Mutating a minibinder against ribosomal protein S18-alanine N-acetyltransferase

The target is ribosomal protein S18-alanine N-acetyltransferase from Gammaproteobacteria. Its site combines a largely nonpolar helix face with an exposed tyrosine and several charged residues nearby.

Target sequence: MSQPNDGVEPQLRAARAADLPILQVLEALFPGDRLSPRQLRHHLGNPHAVMRVIETDYTLAGYSLLLTRSGSHAGRLYSIAVAPAFRGQGLGKRLLDDVAAQARARGCRELRLEVREDNETAIRLYRNYGFSLLERRPSYYQDGTDALRFRLDIASG

Starting binder, 93 residues: MKLDLEELAKKLEEFVKKQVKRLGAEAESVKIYKVEKQEIGPEDNPVYLVSFYLKVKGKTKPISAFAWKNEDGEWEFRFSVDSGFVEFVKELQ

Backbone model:
Amino acid sequence: MSQPNDGVEPQLRAARAADLPILQVLEALFPGDRLSPRQLRHHLGNPHAVMRVIETDYTLAGYSLLLTRSGSHAGRLYSIAVAPAFRGQGLGKRLLDDVAAQARARGCRELRLEVREDNETAIRLYRNYGFSLLERRPSYYQDGTDALRFRLDIASG
Amino acid sequence: MKLDLEELAKKLEEFVKKQVKRLGAEAESVKIYKVEKQEIGPEDNPVYLVSFYLKVKGKTKPISAFAWKNEDGEWEFRFSVDSGFVEFVKELQ
């Protein structure tokens, strides 16, 4: 069903090698354990990595990185980011919907992720989306912060 | 790598005018006032932050966009996330 719009609706697409520079800019907006330029380049060429972007009117609003492995039914949501200027518009949920669809298409039956215990915004997003806490990993990050591990069942899609 | 400012300015103006037209308006001018090389990516494919004044329906707003060359040697542009480009163009209609 087509809808008239003026092109302001954010659109999801696969990340491309040409996106590397703007992905580095977006990643630099977030403190902590960010992906290095080398890691970004690696994942853009890695067949087991699914990197997706969401953008509107030539402004990159966010991205996700899903890692999969042959013989595993668990996809790992390694990174998800929404630029601060685009928060509050439901883009985090849209990225998670997309990650789940990409994971299902690759035979995954669940998603797993790790998040800093002090990242309240991300934790709320995951809980509201339906992720369940699996465990707390003490002193997981270099600064001594614990990680929370979450799981989502996606097999019903 | 030596930056060709004339080529960059021409390609930026073409890009911006196209995006303004897609949003239903007409850009009256696009005037670059600053270009800053960013320390992002390989040395042989630098990213530039280009700051320009965009004039639409008699109103002017400073806008920024990132610019770099893709693998085919063509300029790619993306508006900075906090530029307010879409809001500016749409609020004038």

At the start, the binder covers target P21, I22 and V25 on the helix, and its fourth strand meets target Y58. Below, residues belong to the binder unless labelled as the target's. All structures and outcomes are a model's predictions, with no experimental check.

1. R78→D replaces a fourth-strand arginine that forms salt bridges with target D19 and E55, touches target I22 and Y58, and lies near the positive target R13 and R16. The mutant is inferior by the score and cannot be placed reliably. Aspartate probably trades the salt bridges for repulsion.

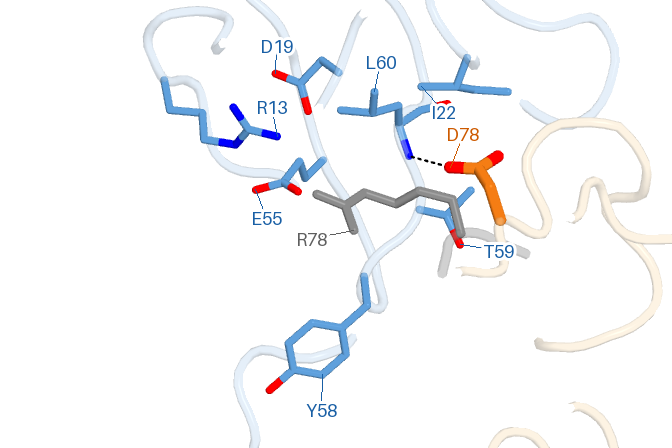
R78→D, with the old side chain gray, the new one orange, and target residues including D19 and E55 blue. In every panel, a dashed line is a polar contact in that particular model; only those that persist from model to model count as bonds in the text.

2. R22→H changes a first-helix residue with no lasting contact, and F79→I changes one that lies against target Y58 and shares a backbone hydrogen bond with it. Predicted binding is weaker, and the pose is uncertain. Losing the aromatic ring may be responsible, though neither mutation is tested alone.

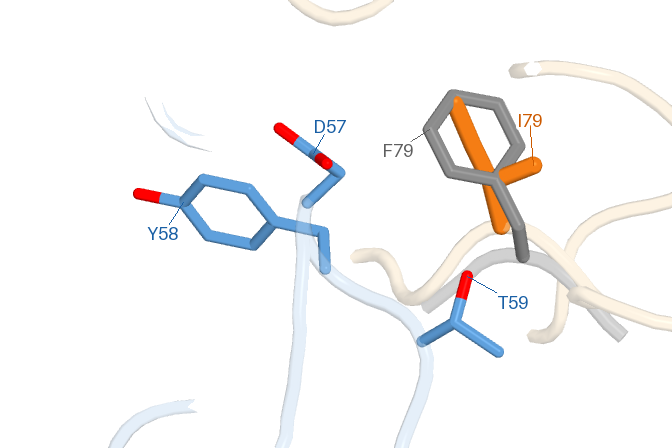
F79→I overlaid on the earlier pose, beside target D57, Y58 and T59.

3. F66→A removes a third-strand ring from target I22 and V25, while V81→M lengthens a loop residue touching target T59, A83 and F86. The pair is predicted to bind more weakly. No dependable pose emerges, and either lost nonpolar contact or added bulk could be the cause.

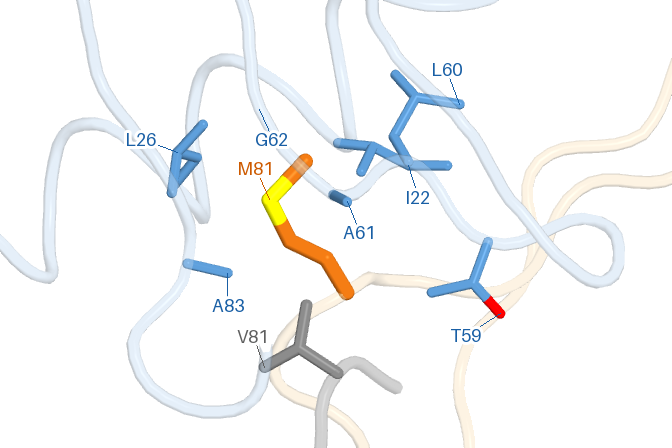
V81→M among target L26, T59, L60 and A83.

4. F15→W enlarges a first-helix contact with target Y58, and V47→W a loop contact with target P21. By the score, this mutant is inferior to the start. Its placement is unresolved; one or both tryptophans may be too large.

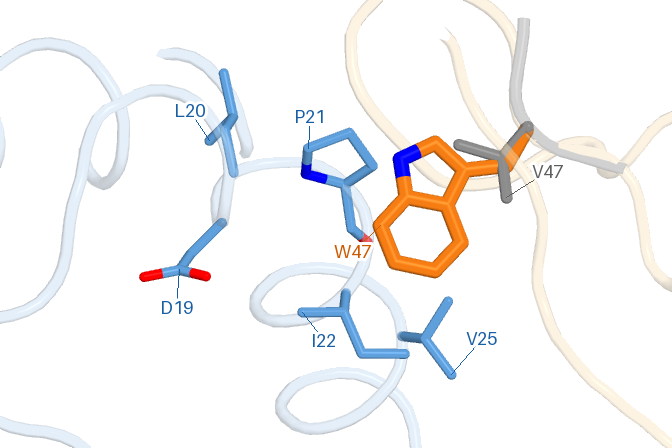
V47→W overlaid on the earlier pose, near target P21, I22 and V25.

5. I40→G removes a loop side chain resting on target P21 and V25. The mutant is predicted to bind more tightly and becomes the best design so far. Glycine only grazes the helix, but the binder shifts: Q38 and V47 reach target V25, V81 reaches target A85, and R78 leaves target I22. A smaller, more flexible loop residue may allow this resettling.

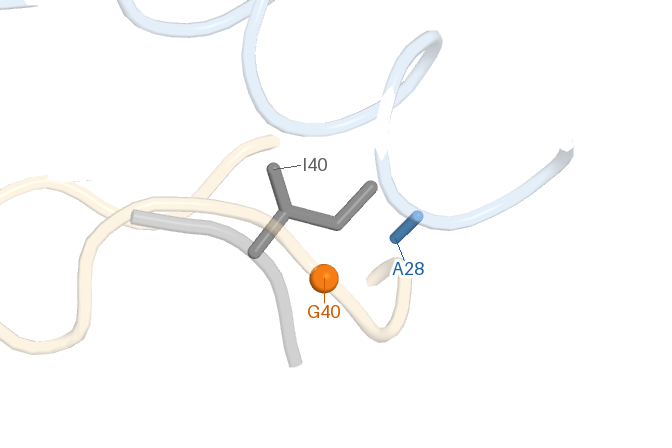
I40→G near target A28, with the old binder overlaid on the new pose.

6. M1→E changes the terminus, which has no stable contact, and G40→I reverses the glycine that skims target Q24, V25 and A28. The result is inferior by the score. Isoleucine meets target Q24 and V25, but Q38 and P42 lose helix contacts, suggesting that it displaces its neighbours in this pose.

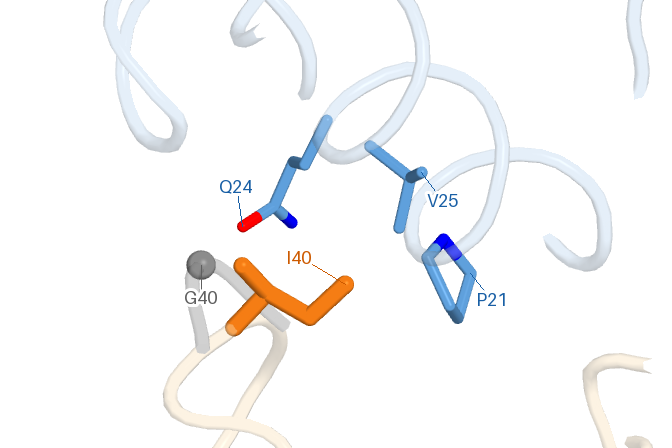
G40→I beside target P21, Q24 and V25, with the old binder overlaid on the new pose.

7. V81→P alters the loop contact with target A83, A85 and F86. Predicted binding is about the same, so valine stays. Proline still touches target A83 and F86, and another compact nonpolar residue apparently serves as well.

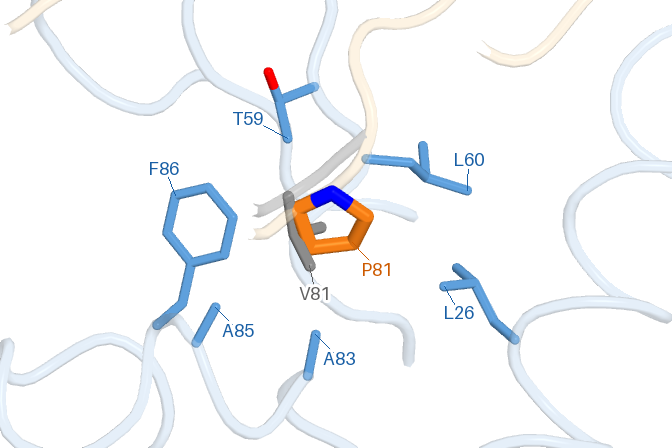
V81→P beside target A83, A85 and F86.

8. F79→R replaces the residue paired with target Y58, and E87→L changes a second-helix residue with no regular partner. This mutant is far inferior by the score and has no reliable pose. As in mutant 2, loss of the F79 ring is a plausible but unisolated cause.

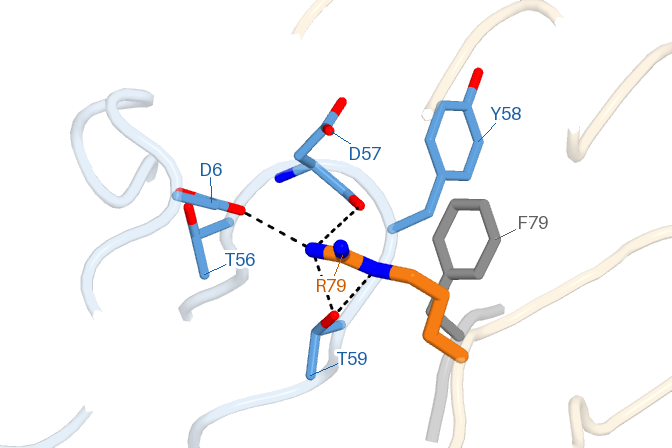
F79→R near target D57, Y58 and T59.

9. V81→R puts a charge where valine meets target A83, A85 and F86. The mutant is predicted to bind more weakly. Arginine merely brushes target A85, probably because a long, charged side chain suits this nonpolar patch poorly.

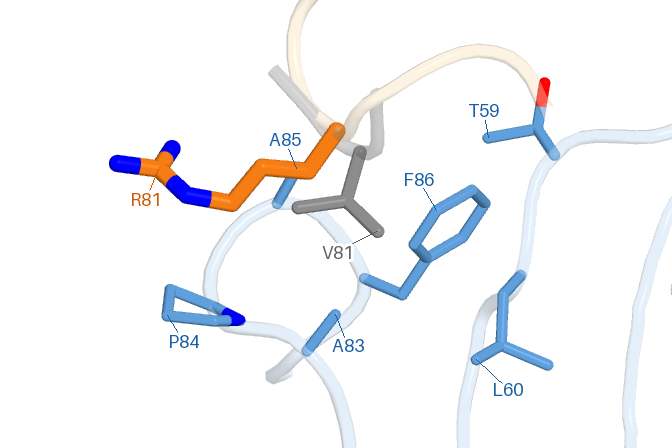
V81→R beside target A83, P84, A85 and F86.

10. V81→L enlarges the same valine, while K90→L replaces a second-helix lysine that grazes target V8. Together they are inferior by the score. L81 retains only target A83, and L90 has no lasting contact. Shape may matter at position 81 as well as hydrophobicity, although either mutation could be responsible.

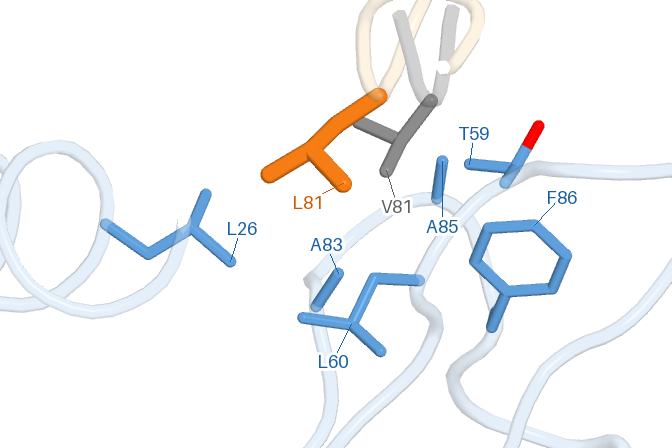
V81→L near target A83, A85 and F86.

11. K90→R keeps the positive charge beside target V8. The score is essentially unchanged, and lysine is retained. Arginine forms a salt bridge with target D6 and a hydrogen bond to its backbone. Such peripheral bonds may gain little in competition with water.

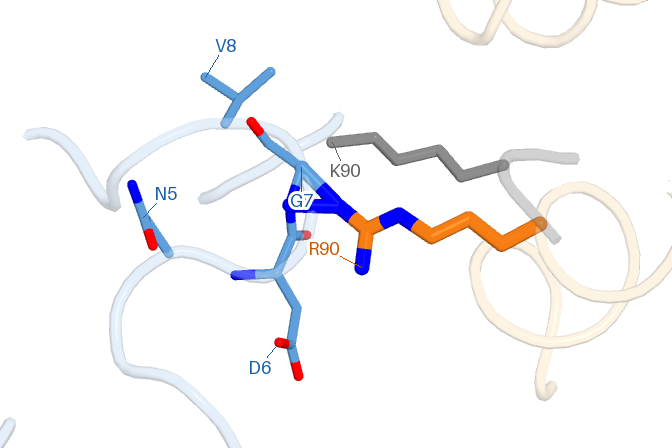
K90→R beside target N5, D6, G7 and V8.

12. E76→A trims a fourth-strand glutamate in light contact with target R16 and A18. Predicted binding holds about level, and the mutation is not kept. Alanine has no steady partner. Elsewhere, R22 replaces V86 against target D57, and L23 and F85 reach target Y58. The glutamate seems to contribute little in this pose.

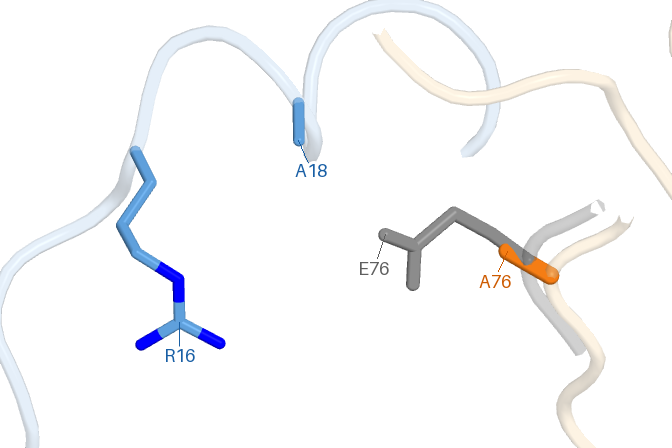
E76→A near target R16 and A18.

13. E39→W replaces a loop residue that skims target V25, and R78→T removes the salt bridges to target D19 and E55. The mutant is superior by the score, and both mutations join G40 in the best design so far. W39 rests on target A28, while T78 touches target I22 and hydrogen-bonds to the backbone of target Y58 and L60. L23, F85 and V86 also gather around target Y58. This comparison alone cannot divide the credit.

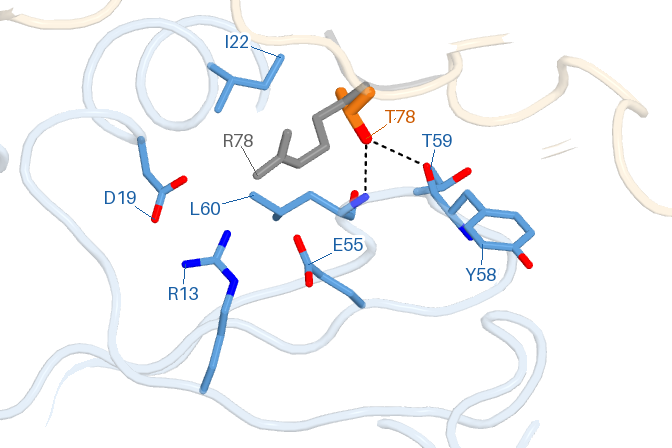
R78→T among target I22, E55, Y58 and L60.

14. T78→R restores arginine in place of the threonine bonded to the backbone of target Y58 and L60. Predicted binding is tighter, making this the best design so far. The pose shifts: R78 regains its salt bridge to target E55, F15 meets target Y58, Q38 moves to target P21, and W39 to target P37. Only W39 distinguishes this design from mutant 5, so tryptophan accounts for the gain over it, perhaps through its broad nonpolar surface.

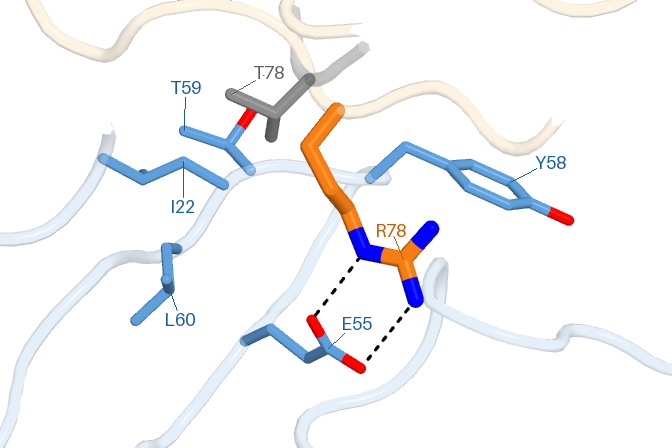
T78→R beside target I22, E55 and Y58.

15. G40→I adds a side chain where glycine now brushes target A17 and L20. The mutant is predicted to bind much more weakly. Isoleucine finds no stable partner, W39 leaves target P37, and P42 leaves target A17 and A18. The added bulk appears to dislodge the loop in this setting.

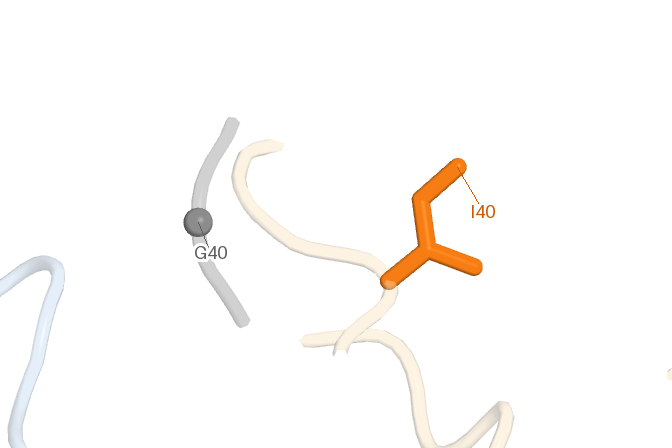
G40→I, with the old binder overlaid on the new pose and no target residue near enough to draw.

16. K18→Y changes a first-helix residue without a steady contact, and Q38→R changes a loop residue lying on target P21. By the score, the pair is far inferior. Y18 only grazes target S2 and Q3, R38 has no lasting partner, and P42 loses target A18. A loosened loop is one likely explanation.

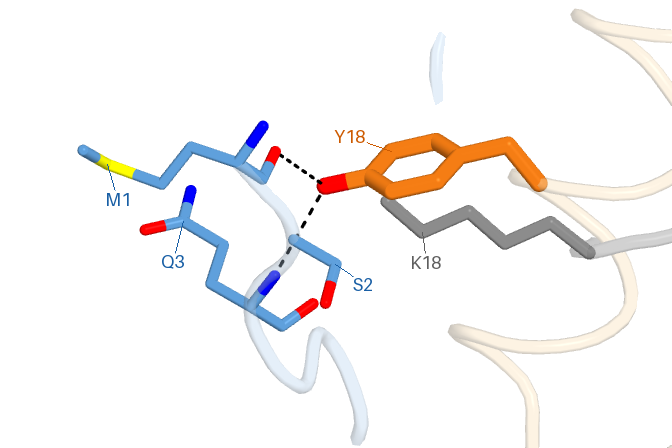
K18→Y near target M1, S2 and Q3.

17. R22→P replaces a first-helix residue now touching target V8, and F77→L a fourth-strand ring that skims target Y58. Predicted binding is much weaker, with no trustworthy pose. Proline may disrupt the helix, though the leucine could also contribute.

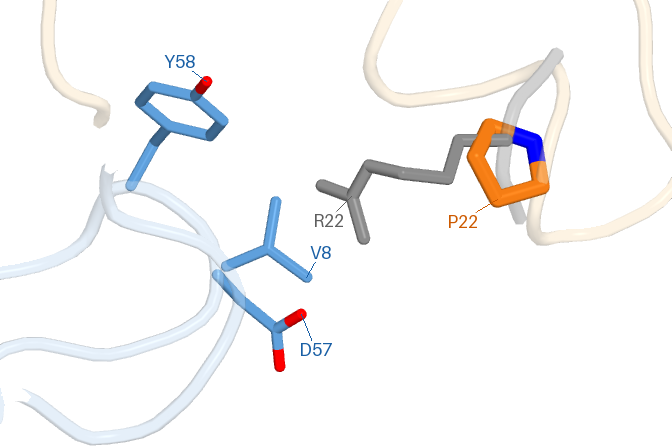
R22→P overlaid on the earlier pose, near target V8, D57 and Y58.

18. G40→I replaces the glycine grazing target A17 and L20, and V81→P the valine against target T59 and F86. The mutant is superior by the score, and both are kept. I40 lies against target L20, P21 and P37, P81 meets target I22 and V25, and R78 adds close contact with target E55. Only P81 separates this design from mutant 15, so proline makes the difference when I40 is present, perhaps by seating the binder so that isoleucine fits.

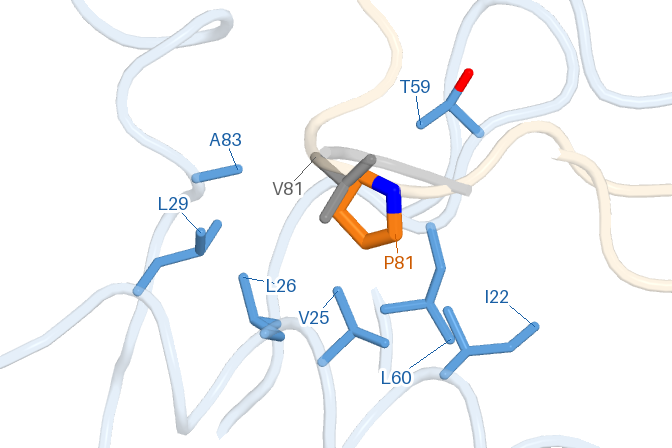
V81→P among target I22, V25, L26 and L29.

Mutant 18 is the best design overall. It is far superior to the start by the score and has a confidently predicted interface, yet its only net mutations are E39→W and V81→P.

Final sequence: MKLDLEELAKKLEEFVKKQVKRLGAEAESVKIYKVEKQWIGPEDNPVYLVSFYLKVKGKTKPISAFAWKNEDGEWEFRFSPDSGFVEFVKELQ

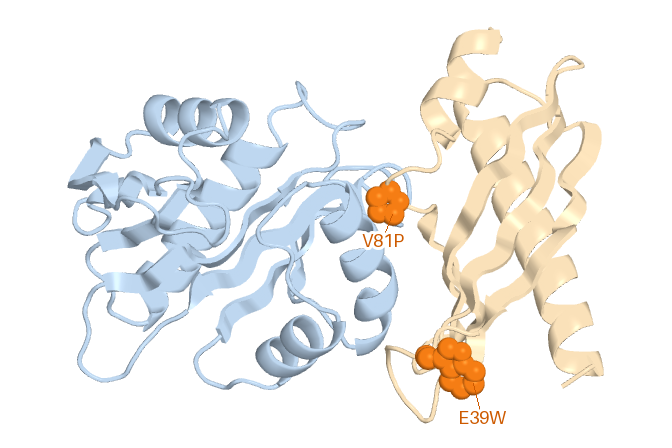
The final complex, with the target pale blue, the binder pale orange, and side chains that differ from the start as orange spheres.

The predictions favor nonpolar cover for the target helix around A18, P21, I22 and V25, supplied by binder I40, P42, V47, F66, W68 and P81. Beside it, they favor aromatic F15 and F79 against target Y58, with F79 also making a backbone hydrogen bond. Arginine is preferred at position 78, opposite target E55, and further salt bridges join R22 to target D57 and E76 to target R16.

In the loops, the predictions favor tryptophan over glutamate at 39, although it has no steady contact in the final pose, and a compact nonpolar residue at 81. Positions 40 and 81 are best chosen together: glycine at 40 suits V81, whereas isoleucine is favored in combination with P81. The predictions argue against aspartate at 78 and arginine at 81. Less certainly, because the evidence comes from paired mutations, they also discourage removing the rings at 66 and 79, enlarging 15 and 47, arginine at 38, and proline within the first helix.